Client: The target is a TetR family transcriptional regulator from Kordiimonadales, possibly just one domain of it: MPRVARLSRADLTQAFHDVFSARGYDGASLSALAEAAGLRKATLYHHFPGGKKTMARQVLAHAGGRLRTLVLAPLHGEEDAGARLRNSLDGTALYYGGHVPVCLMNALMFGEGAFLFGPQIRTAVAVWRQGLAAALAETRFAAGDAQDEARAALDHIQGALVRCRLEGGRGPLEQALDMLRHRWS

The starting binder is a nanobody: QVQLVESGGSLVQPGGSLRLSCAASGRTFIVNVMGWFRQAPGKEREFVAAIQVLFGNTNYADSAKGRFTLSRDNTKNTVYLQMNSLKPDDTAVYYCAASVGDDWGLGPEDYLYWGQGTQVTVSS

Folding the sequences together gives this model.
Amino acid sequence: MPRVARLSRADLTQAFHDVFSARGYDGASLSALAEAAGLRKATLYHHFPGGKKTMARQVLAHAGGRLRTLVLAPLHGEEDAGARLRNSLDGTALYYGGHVPVCLMNALMFGEGAFLFGPQIRTAVAVWRQGLAAALAETRFAAGDAQDEARAALDHIQGALVRCRLEGGRGPLEQALDMLRHRWS
Amino acid sequence: QVQLVESGGSLVQPGGSLRLSCAASGRTFIVNVMGWFRQAPGKEREFVAAIQVLFGNTNYADSAKGRFTLSRDNTKNTVYLQMNSLKPDDTAVYYCAASVGDDWGLGPEDYLYWGQGTQVTVSS
Repeated sequence: MPRVARLSRADLTQAFHDVFSARGYDGASLSALAEAAGLRKATLYHHFPGGKKTMARQVLAHAGGRLRTLVLAPLHGEEDAGARLRNSLDGTALYYGGHVPVCLMNALMFGEGAFLFGPQIRTAVAVWRQGLAAALAETRFAAGDAQDEARAALDHIQGALVRCRLEGGRGPLEQALDMLRHRWS
Repeated sequence: QVQLVESGGSLVQPGGSLRLSCAASGRTFIVNVMGWFRQAPGKEREFVAAIQVLFGNTNYADSAKGRFTLSRDNTKNTVYLQMNSLKPDDTAVYYCAASVGDDWGLGPEDYLYWGQGTQVTVSS
């Protein structure tokens, strides 16, 4: 009998991540998700009876774990604030992996995705901003300036991700992160 | 290093309710998943429920669905397991567990940190 090649749970999550990141929640058809997983649509429903919402929840949960490990946890480490900020920026480069990096949280904030996931995404962005601001306030920034600096940095990273998509490469993201490393040195 | 301390285990009558708590301390920002396992006498430790810290998504064992609710207090690094409609089969030591991994593990091998356990006994 032919051996059926099946993706692991992690590989399925990554395949769905790529579809949702490229097309958003509304644009990610069940056919596209099944194709990315290497499954027929009926087989996809058997594994995910809760449908597209359940798949998107799984993808977001996985991305949340990566965000905490790579980006957020370093901000609360034992090193001095400058090192914590550099480690978080290095983690940000890893978090937004791939040749043309895309922000899953931003991609999910259109149409029905915004309704379903907006509160969770808003909370995650606030945690990130607050962690940056707290570390920045331990450097040369006063507390109010640290809040403004953190907000501007996250806006800059998002703008750079848009430019990555427009230019077809990682260059803008790498440039933005290098500028922040210098600015916070 | 993360420490987990469970509380709330008790003797309850069948049909009763009980709320377990697990407080995390130490380097809690490395924790991505907090969950509950249980071990009845003579049985293997089994998954009950888990919550993803950042986005609050939950996963439940079939035996817990509809009766147990897992929630998290973001300000206190504490998770709660609300257990309703308790049955004698729910009698076990309940363990809090934490994972630092990216994925949701259902097996105990995916969890790096464990509490000491709290006894839940459901009997007439």

Where do they meet?

Consultant: On a largely helical surface formed by target residues Arg57 to Gly77, Met105, and Gln120 to Val127. CDR1 lies by the target's Arg68 to His76, CDR2 reaches hydrophobic residues around its Gly64 and Ala124, and CDR3 sits by its His62. Numbering is sequential along each chain, with no antibody scheme. Every structure and outcome here is computed, and none is measured.

Client: The starting nanobody is our reference. What does the first step, T28A, N32R and F55Y together, do?

Consultant: In CDR1, Thr28 grazes target Arg68, while Asn32 touches target Gly65 and hydrogen-bonds to Thr69. In CDR2, Phe55 rests against target Leu60, Gly64, Gln120, Ile121 and Ala124. The variant ranks worse and cannot be placed reliably. The larger side chains may crowd the site, but no single edit can be blamed.

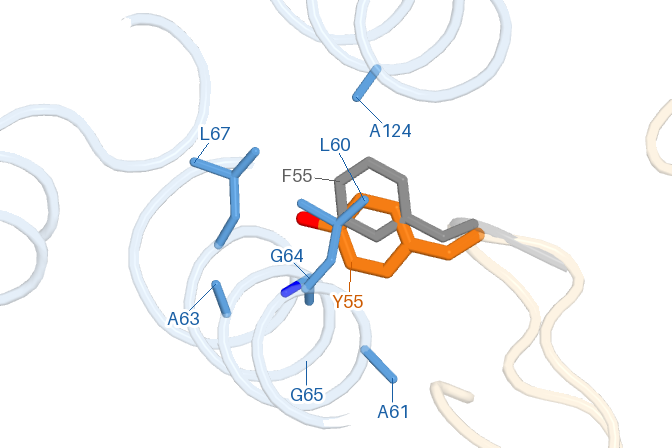
F55Y, laid onto the earlier design's pose near target Leu60, Gly64 and Ala124, with the old side chain gray, the new one orange and target residues blue. Throughout, dashed lines are the polar contacts of just the one model drawn; the text follows the consensus of the predictions, so the two can differ.

Client: What about D102V in CDR3?

Consultant: Asp102 lies against target His62 and Arg66. The edit is predicted to boost binding greatly, and the variant becomes the reference. Val102 touches target Gly65 and Arg66. Binder Gln52 also reaches target Gly64, and Phe55 gains a backbone hydrogen bond to target Gln120. Glycine leaves the helix face exposed, and valine probably covers it without the cost of stripping water from a charge.

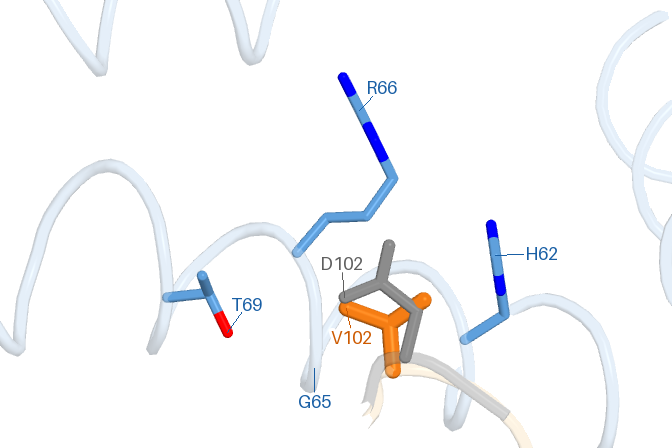
D102V with target His62, Gly65, Arg66 and Thr69.

Client: And its neighbor, with D103Y?

Consultant: Asp103 hydrogen-bonds to target His62. This variant is expected to be a much weaker binder. Tyrosine touches target Ala10 and His62 but loses the bond, and the contacts that binder Gln52 and Phe55 just gained disappear. A bulky ring seems a poor substitute for a short polar partner.

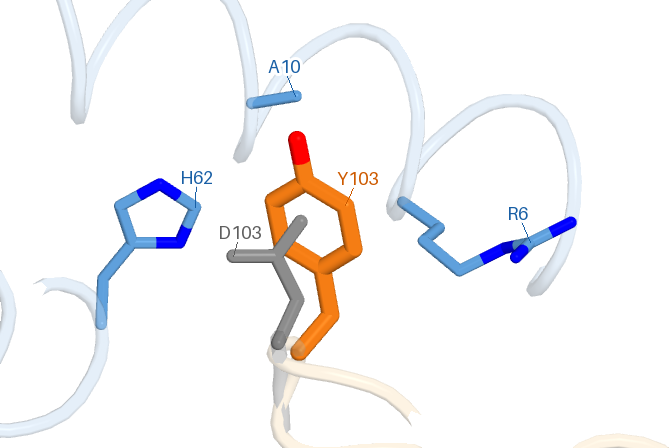
D103Y with target Arg6, Ala10 and His62.

Client: How do V31I, Q52E and W104M fare together?

Consultant: Val31 makes a backbone hydrogen bond to target Arg68, Gln52 touches target Ala61 and Gly64, and Trp104 also meets that Ala61. The combination ranks better, so all three edits enter the reference. Ile31 keeps the bond, Glu52 keeps only the Ala61 contact, and Met104 has no lasting contact. These contacts do not explain the gain, and the credit cannot be divided.

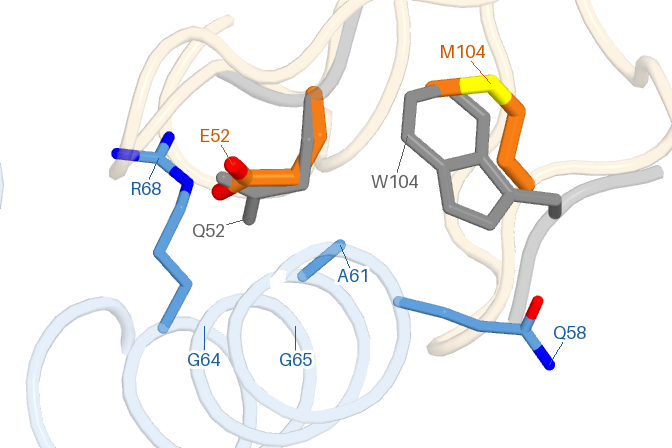
Q52E and W104M with target Gln58, Ala61, Gly64, Gly65 and Arg68.

Client: What happens with F29T in CDR1?

Consultant: Phe29 lays its ring against target Ala73 and His76, and its backbone bonds to target Arg68. The edit is predicted to be strongly deleterious, with no dependable placement of the nanobody. Threonine is probably too short to cover the surface that the ring spans.

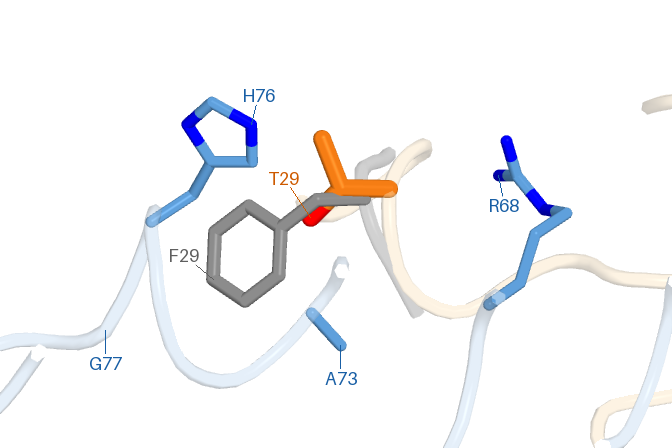
F29T with target Arg68, Ala73, His76 and Gly77.

Client: Next is L54Y in CDR2.

Consultant: Leu54 nestles among target Gly64, Leu67, Arg68, Leu72, Ala124 and Val127. With tyrosine, the design ranks far worse and its position becomes uncertain. This mostly hydrophobic hollow likely fits leucine too closely to admit a longer, rigid side chain with a polar tip.

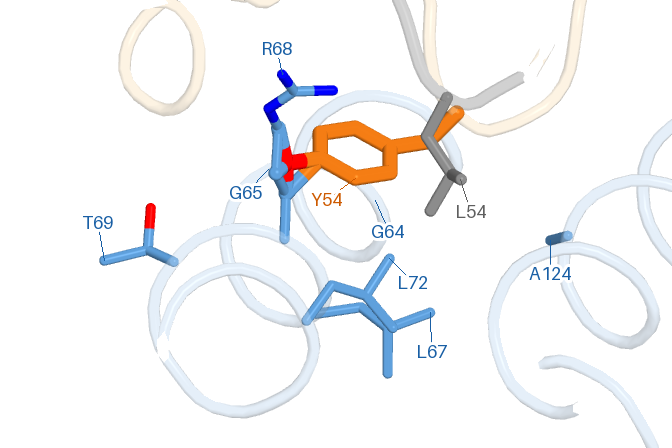
L54Y with target Gly64, Leu67, Arg68, Leu72 and Ala124.

Client: What does F55Y do alone?

Consultant: In the reference, Phe55 contacts target Leu60, Gly64, Met105, Gln120, Ile121 and Ala124, with a backbone bond to Gln120. The edit is predicted to weaken binding sharply, and no trustworthy complex emerges. Tyrosine adds only a hydroxyl, which may lack room or a hydrogen-bond partner in these greasy surroundings.

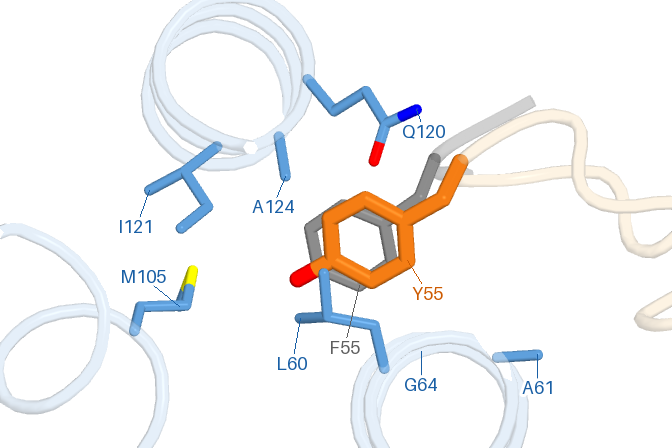
F55Y with target Leu60, Gly64, Met105, Gln120, Ile121 and Ala124.

Client: And N32Q?

Consultant: Asn32 hydrogen-bonds to target Thr69. Glutamine is predicted to diminish binding greatly, leaving the binding mode unresolved. The amide is the same but sits one carbon farther out, so side-chain length probably matters this close to the helix.

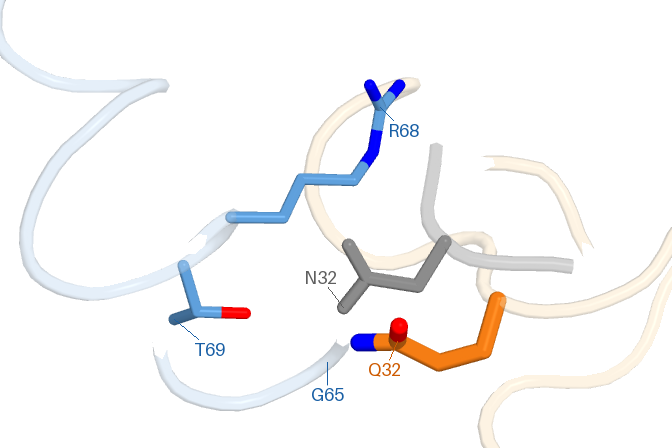
N32Q with target Gly65, Arg68 and Thr69.

Client: Where does E52L take us?

Consultant: Glu52 touches target Ala61. The leucine variant ranks worse. It keeps that contact, but binder Leu54 loses target Leu67, and Phe55 loses target Met105 and Ile121. The branched side chain may shift CDR2 so that these neighbors sit less deeply.

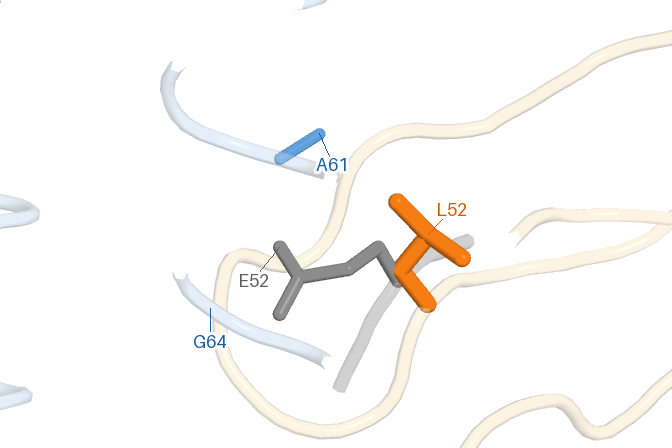
E52L with target Ala61 and Gly64.

Client: How about N57H, also in CDR2?

Consultant: Binder Asn57 lies against target Arg57 and hydrogen-bonds to target Gln120. The edit is predicted to be neutral, so the reference stays. Histidine touches target Ala61 instead, and Phe55 loses its backbone bond to target Gln120. Either the new contact offsets the losses, or those bonds contribute little.

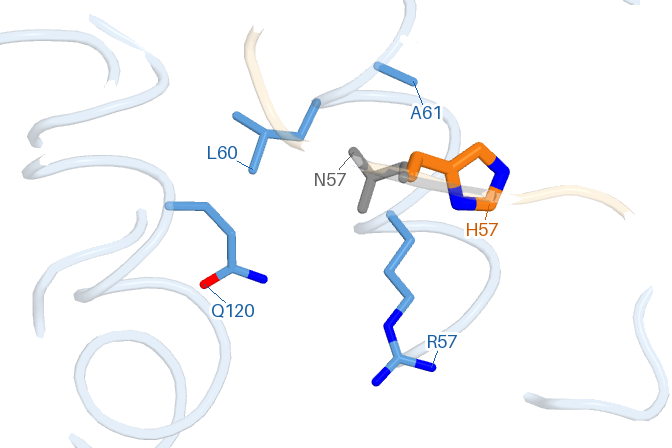
N57H with target Arg57, Leu60, Ala61 and Gln120.

Client: What comes of combining F55Y, N57P and V102I?

Consultant: Phe55 and Asn57 have the contacts just described, and Val102 now meets target His62, Gly65 and Arg66. We get what is expected to be a far weaker binder, with no settled orientation. F55Y alone may account for that, so this step says little about proline or isoleucine.

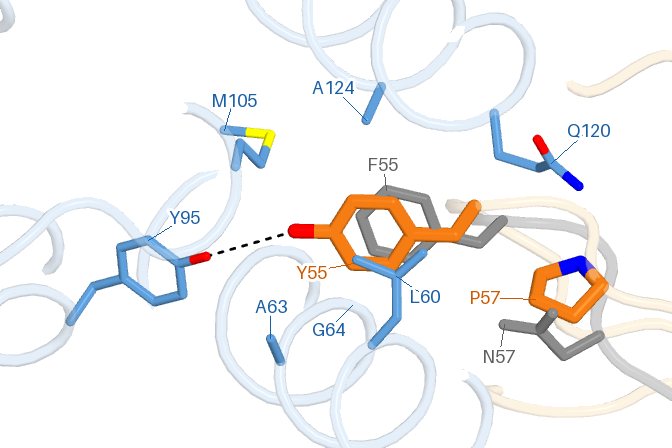
F55Y and N57P with target Leu60, Gly64, Met105, Gln120 and Ala124.

Client: And L54P, F55I and N57L?

Consultant: Leu54 and Phe55 fill the hydrophobic patch around target Gly64 and Ala124, with Asn57 alongside at target Arg57 and Gln120. This set ranks far worse, and its contacts cannot be read with confidence. Proline may distort the loop and isoleucine may underfill the ring's space, though neither effect is isolated.

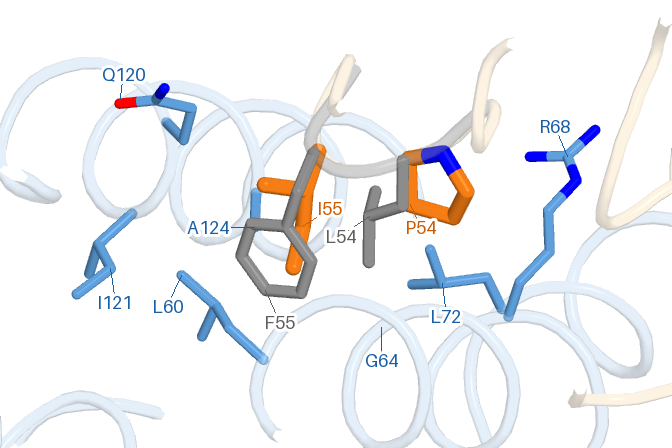
F55I and L54P with target Leu60, Gly64, Arg68, Leu72, Ile121 and Ala124.

Client: What of I31L, N57R and V100L?

Consultant: Ile31 bonds through its backbone to target Arg68, Asn57 meets target Arg57 and Gln120, and Val100 in CDR3 just brushes target Thr69. Together the edits are predicted to be highly deleterious, and the docking is unreliable. The new arginine might repel the target's Arg57, but either leucine could also be responsible.

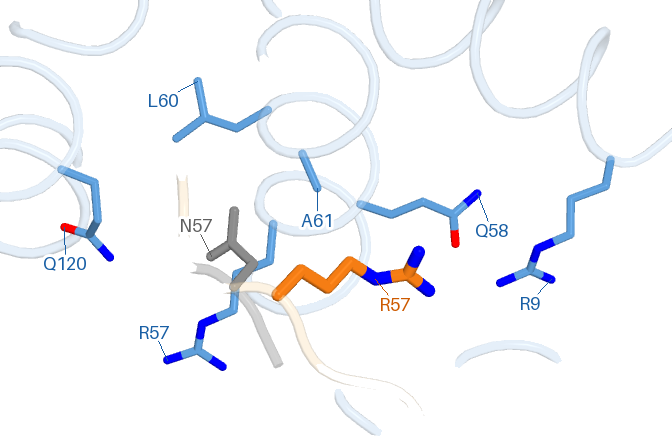
N57R with target Arg9, Arg57, Leu60, Ala61 and Gln120.

Client: How does D103H compare?

Consultant: Asp103 both touches and hydrogen-bonds to target His62. The swap is predicted to weaken binding substantially. The new histidine finds no stable contact with the target. As with tyrosine, the bond is lost, which suggests that the small carboxylate is what suits the target's histidine.

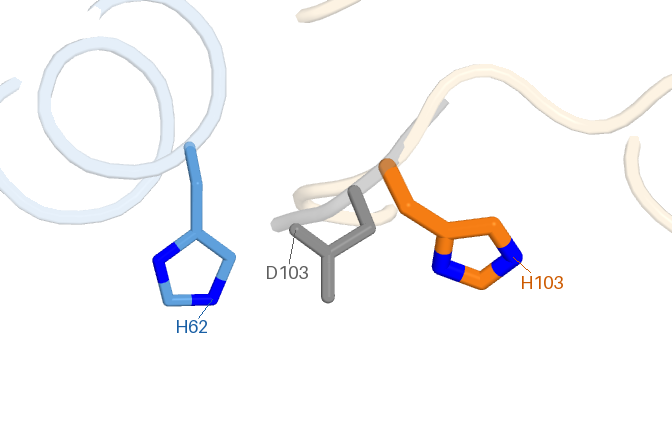
D103H with target His62.

Client: What does N57V do?

Consultant: Asn57 still has its contact with target Arg57 and its bond to target Gln120. Valine ranks far better and joins the reference. It lies against target Arg57 and Ala61, while binder Glu52 reaches target Gly64. The bonds to target Gln120 from binder positions 55 and 57 both vanish, so they appear dispensable. A compact nonpolar group probably fits well between the alanine and the arginine's hydrocarbon stem.

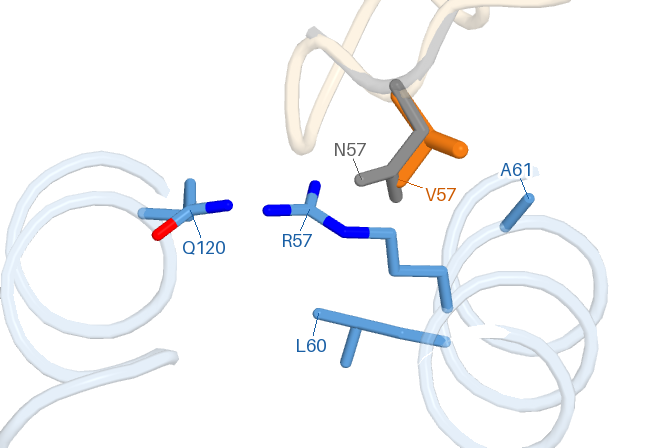
N57V with target Arg57, Leu60, Ala61 and Gln120.

Client: And F29R?

Consultant: Phe29 covers target Ala73 and His76 and bonds through its backbone to target Arg68. Arginine is predicted to diminish binding. It keeps the bond and the His76 contact but loses Ala73. Binder Asn32 gains a bond to target Arg68 and Met104 touches target Ala61, evidently without compensating. Arginine's long stem may partly imitate the ring in a way threonine cannot.

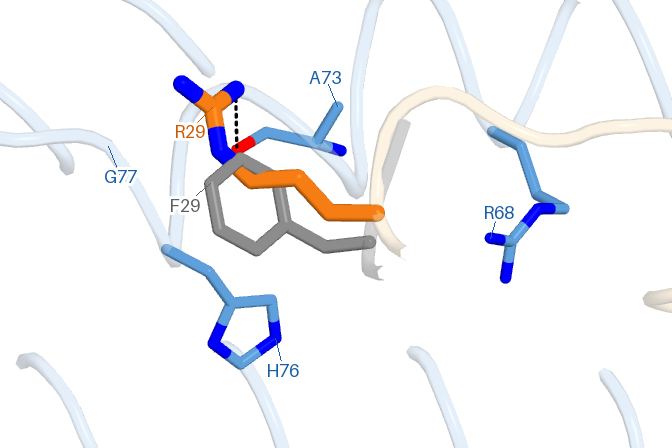
F29R with target Arg68, Ala73, His76 and Gly77.

Client: What does F55Y do in the current reference?

Consultant: Phe55 touches target Leu60, Gly64, Met105, Gln120, Ile121 and Ala124. The variant ranks far worse. Tyrosine keeps all those neighbors, so the contacts alone do not explain it. A hydroxyl buried without a partner remains a plausible cause.

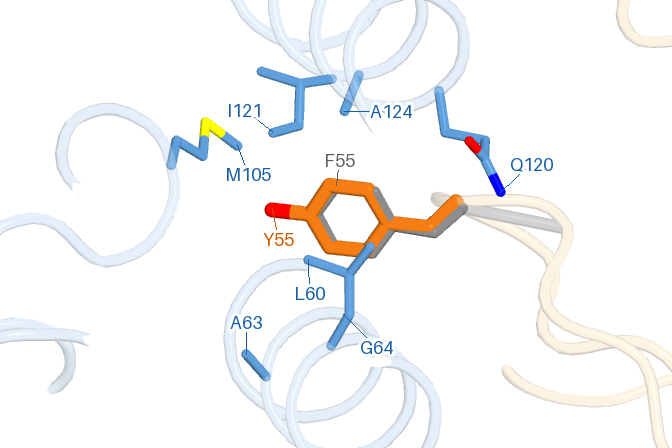
F55Y with target Leu60, Gly64, Met105, Gln120, Ile121 and Ala124.

Client: Which design is best overall?

Consultant: The one carrying V31I, Q52E, N57V, D102V and W104M. It has a confidently modelled interface and is expected to be a much stronger binder than the starting nanobody: QVQLVESGGSLVQPGGSLRLSCAASGRTFIINVMGWFRQAPGKEREFVAAIEVLFGVTNYADSAKGRFTLSRDNTKNTVYLQMNSLKPDDTAVYYCAASVGVDMGLGPEDYLYWGQGTQVTVSS

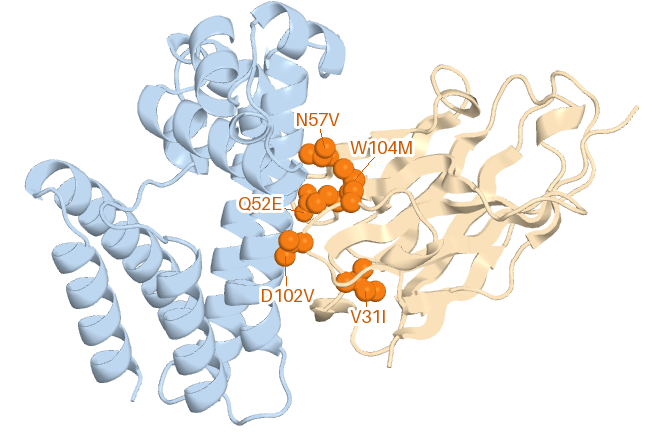
The whole final complex, with the target pale blue, the binder pale orange and side chains that differ from the start as orange spheres.

Client: So what does this target want from a binder?

Consultant: The predictions favor a hydrophobic center, with binder Leu54 and Phe55 on either side of target Gly64 and Ala124, and Phe29 covering target Ala73 and His76. They favor short polar partners in two places, binder Asn32 for target Thr69 and Asp103 for target His62, while the CDR1 backbone bonds to target Arg68. The clearest gains come from compact valines at binder positions 57 and 102, against target Arg57 and Ala61, and target Gly65 and Arg66, respectively.

The predictions argue against tyrosine at binder positions 54 and 55, threonine or arginine at 29, a longer amide at 32, rings at 103, and leucine in place of Glu52.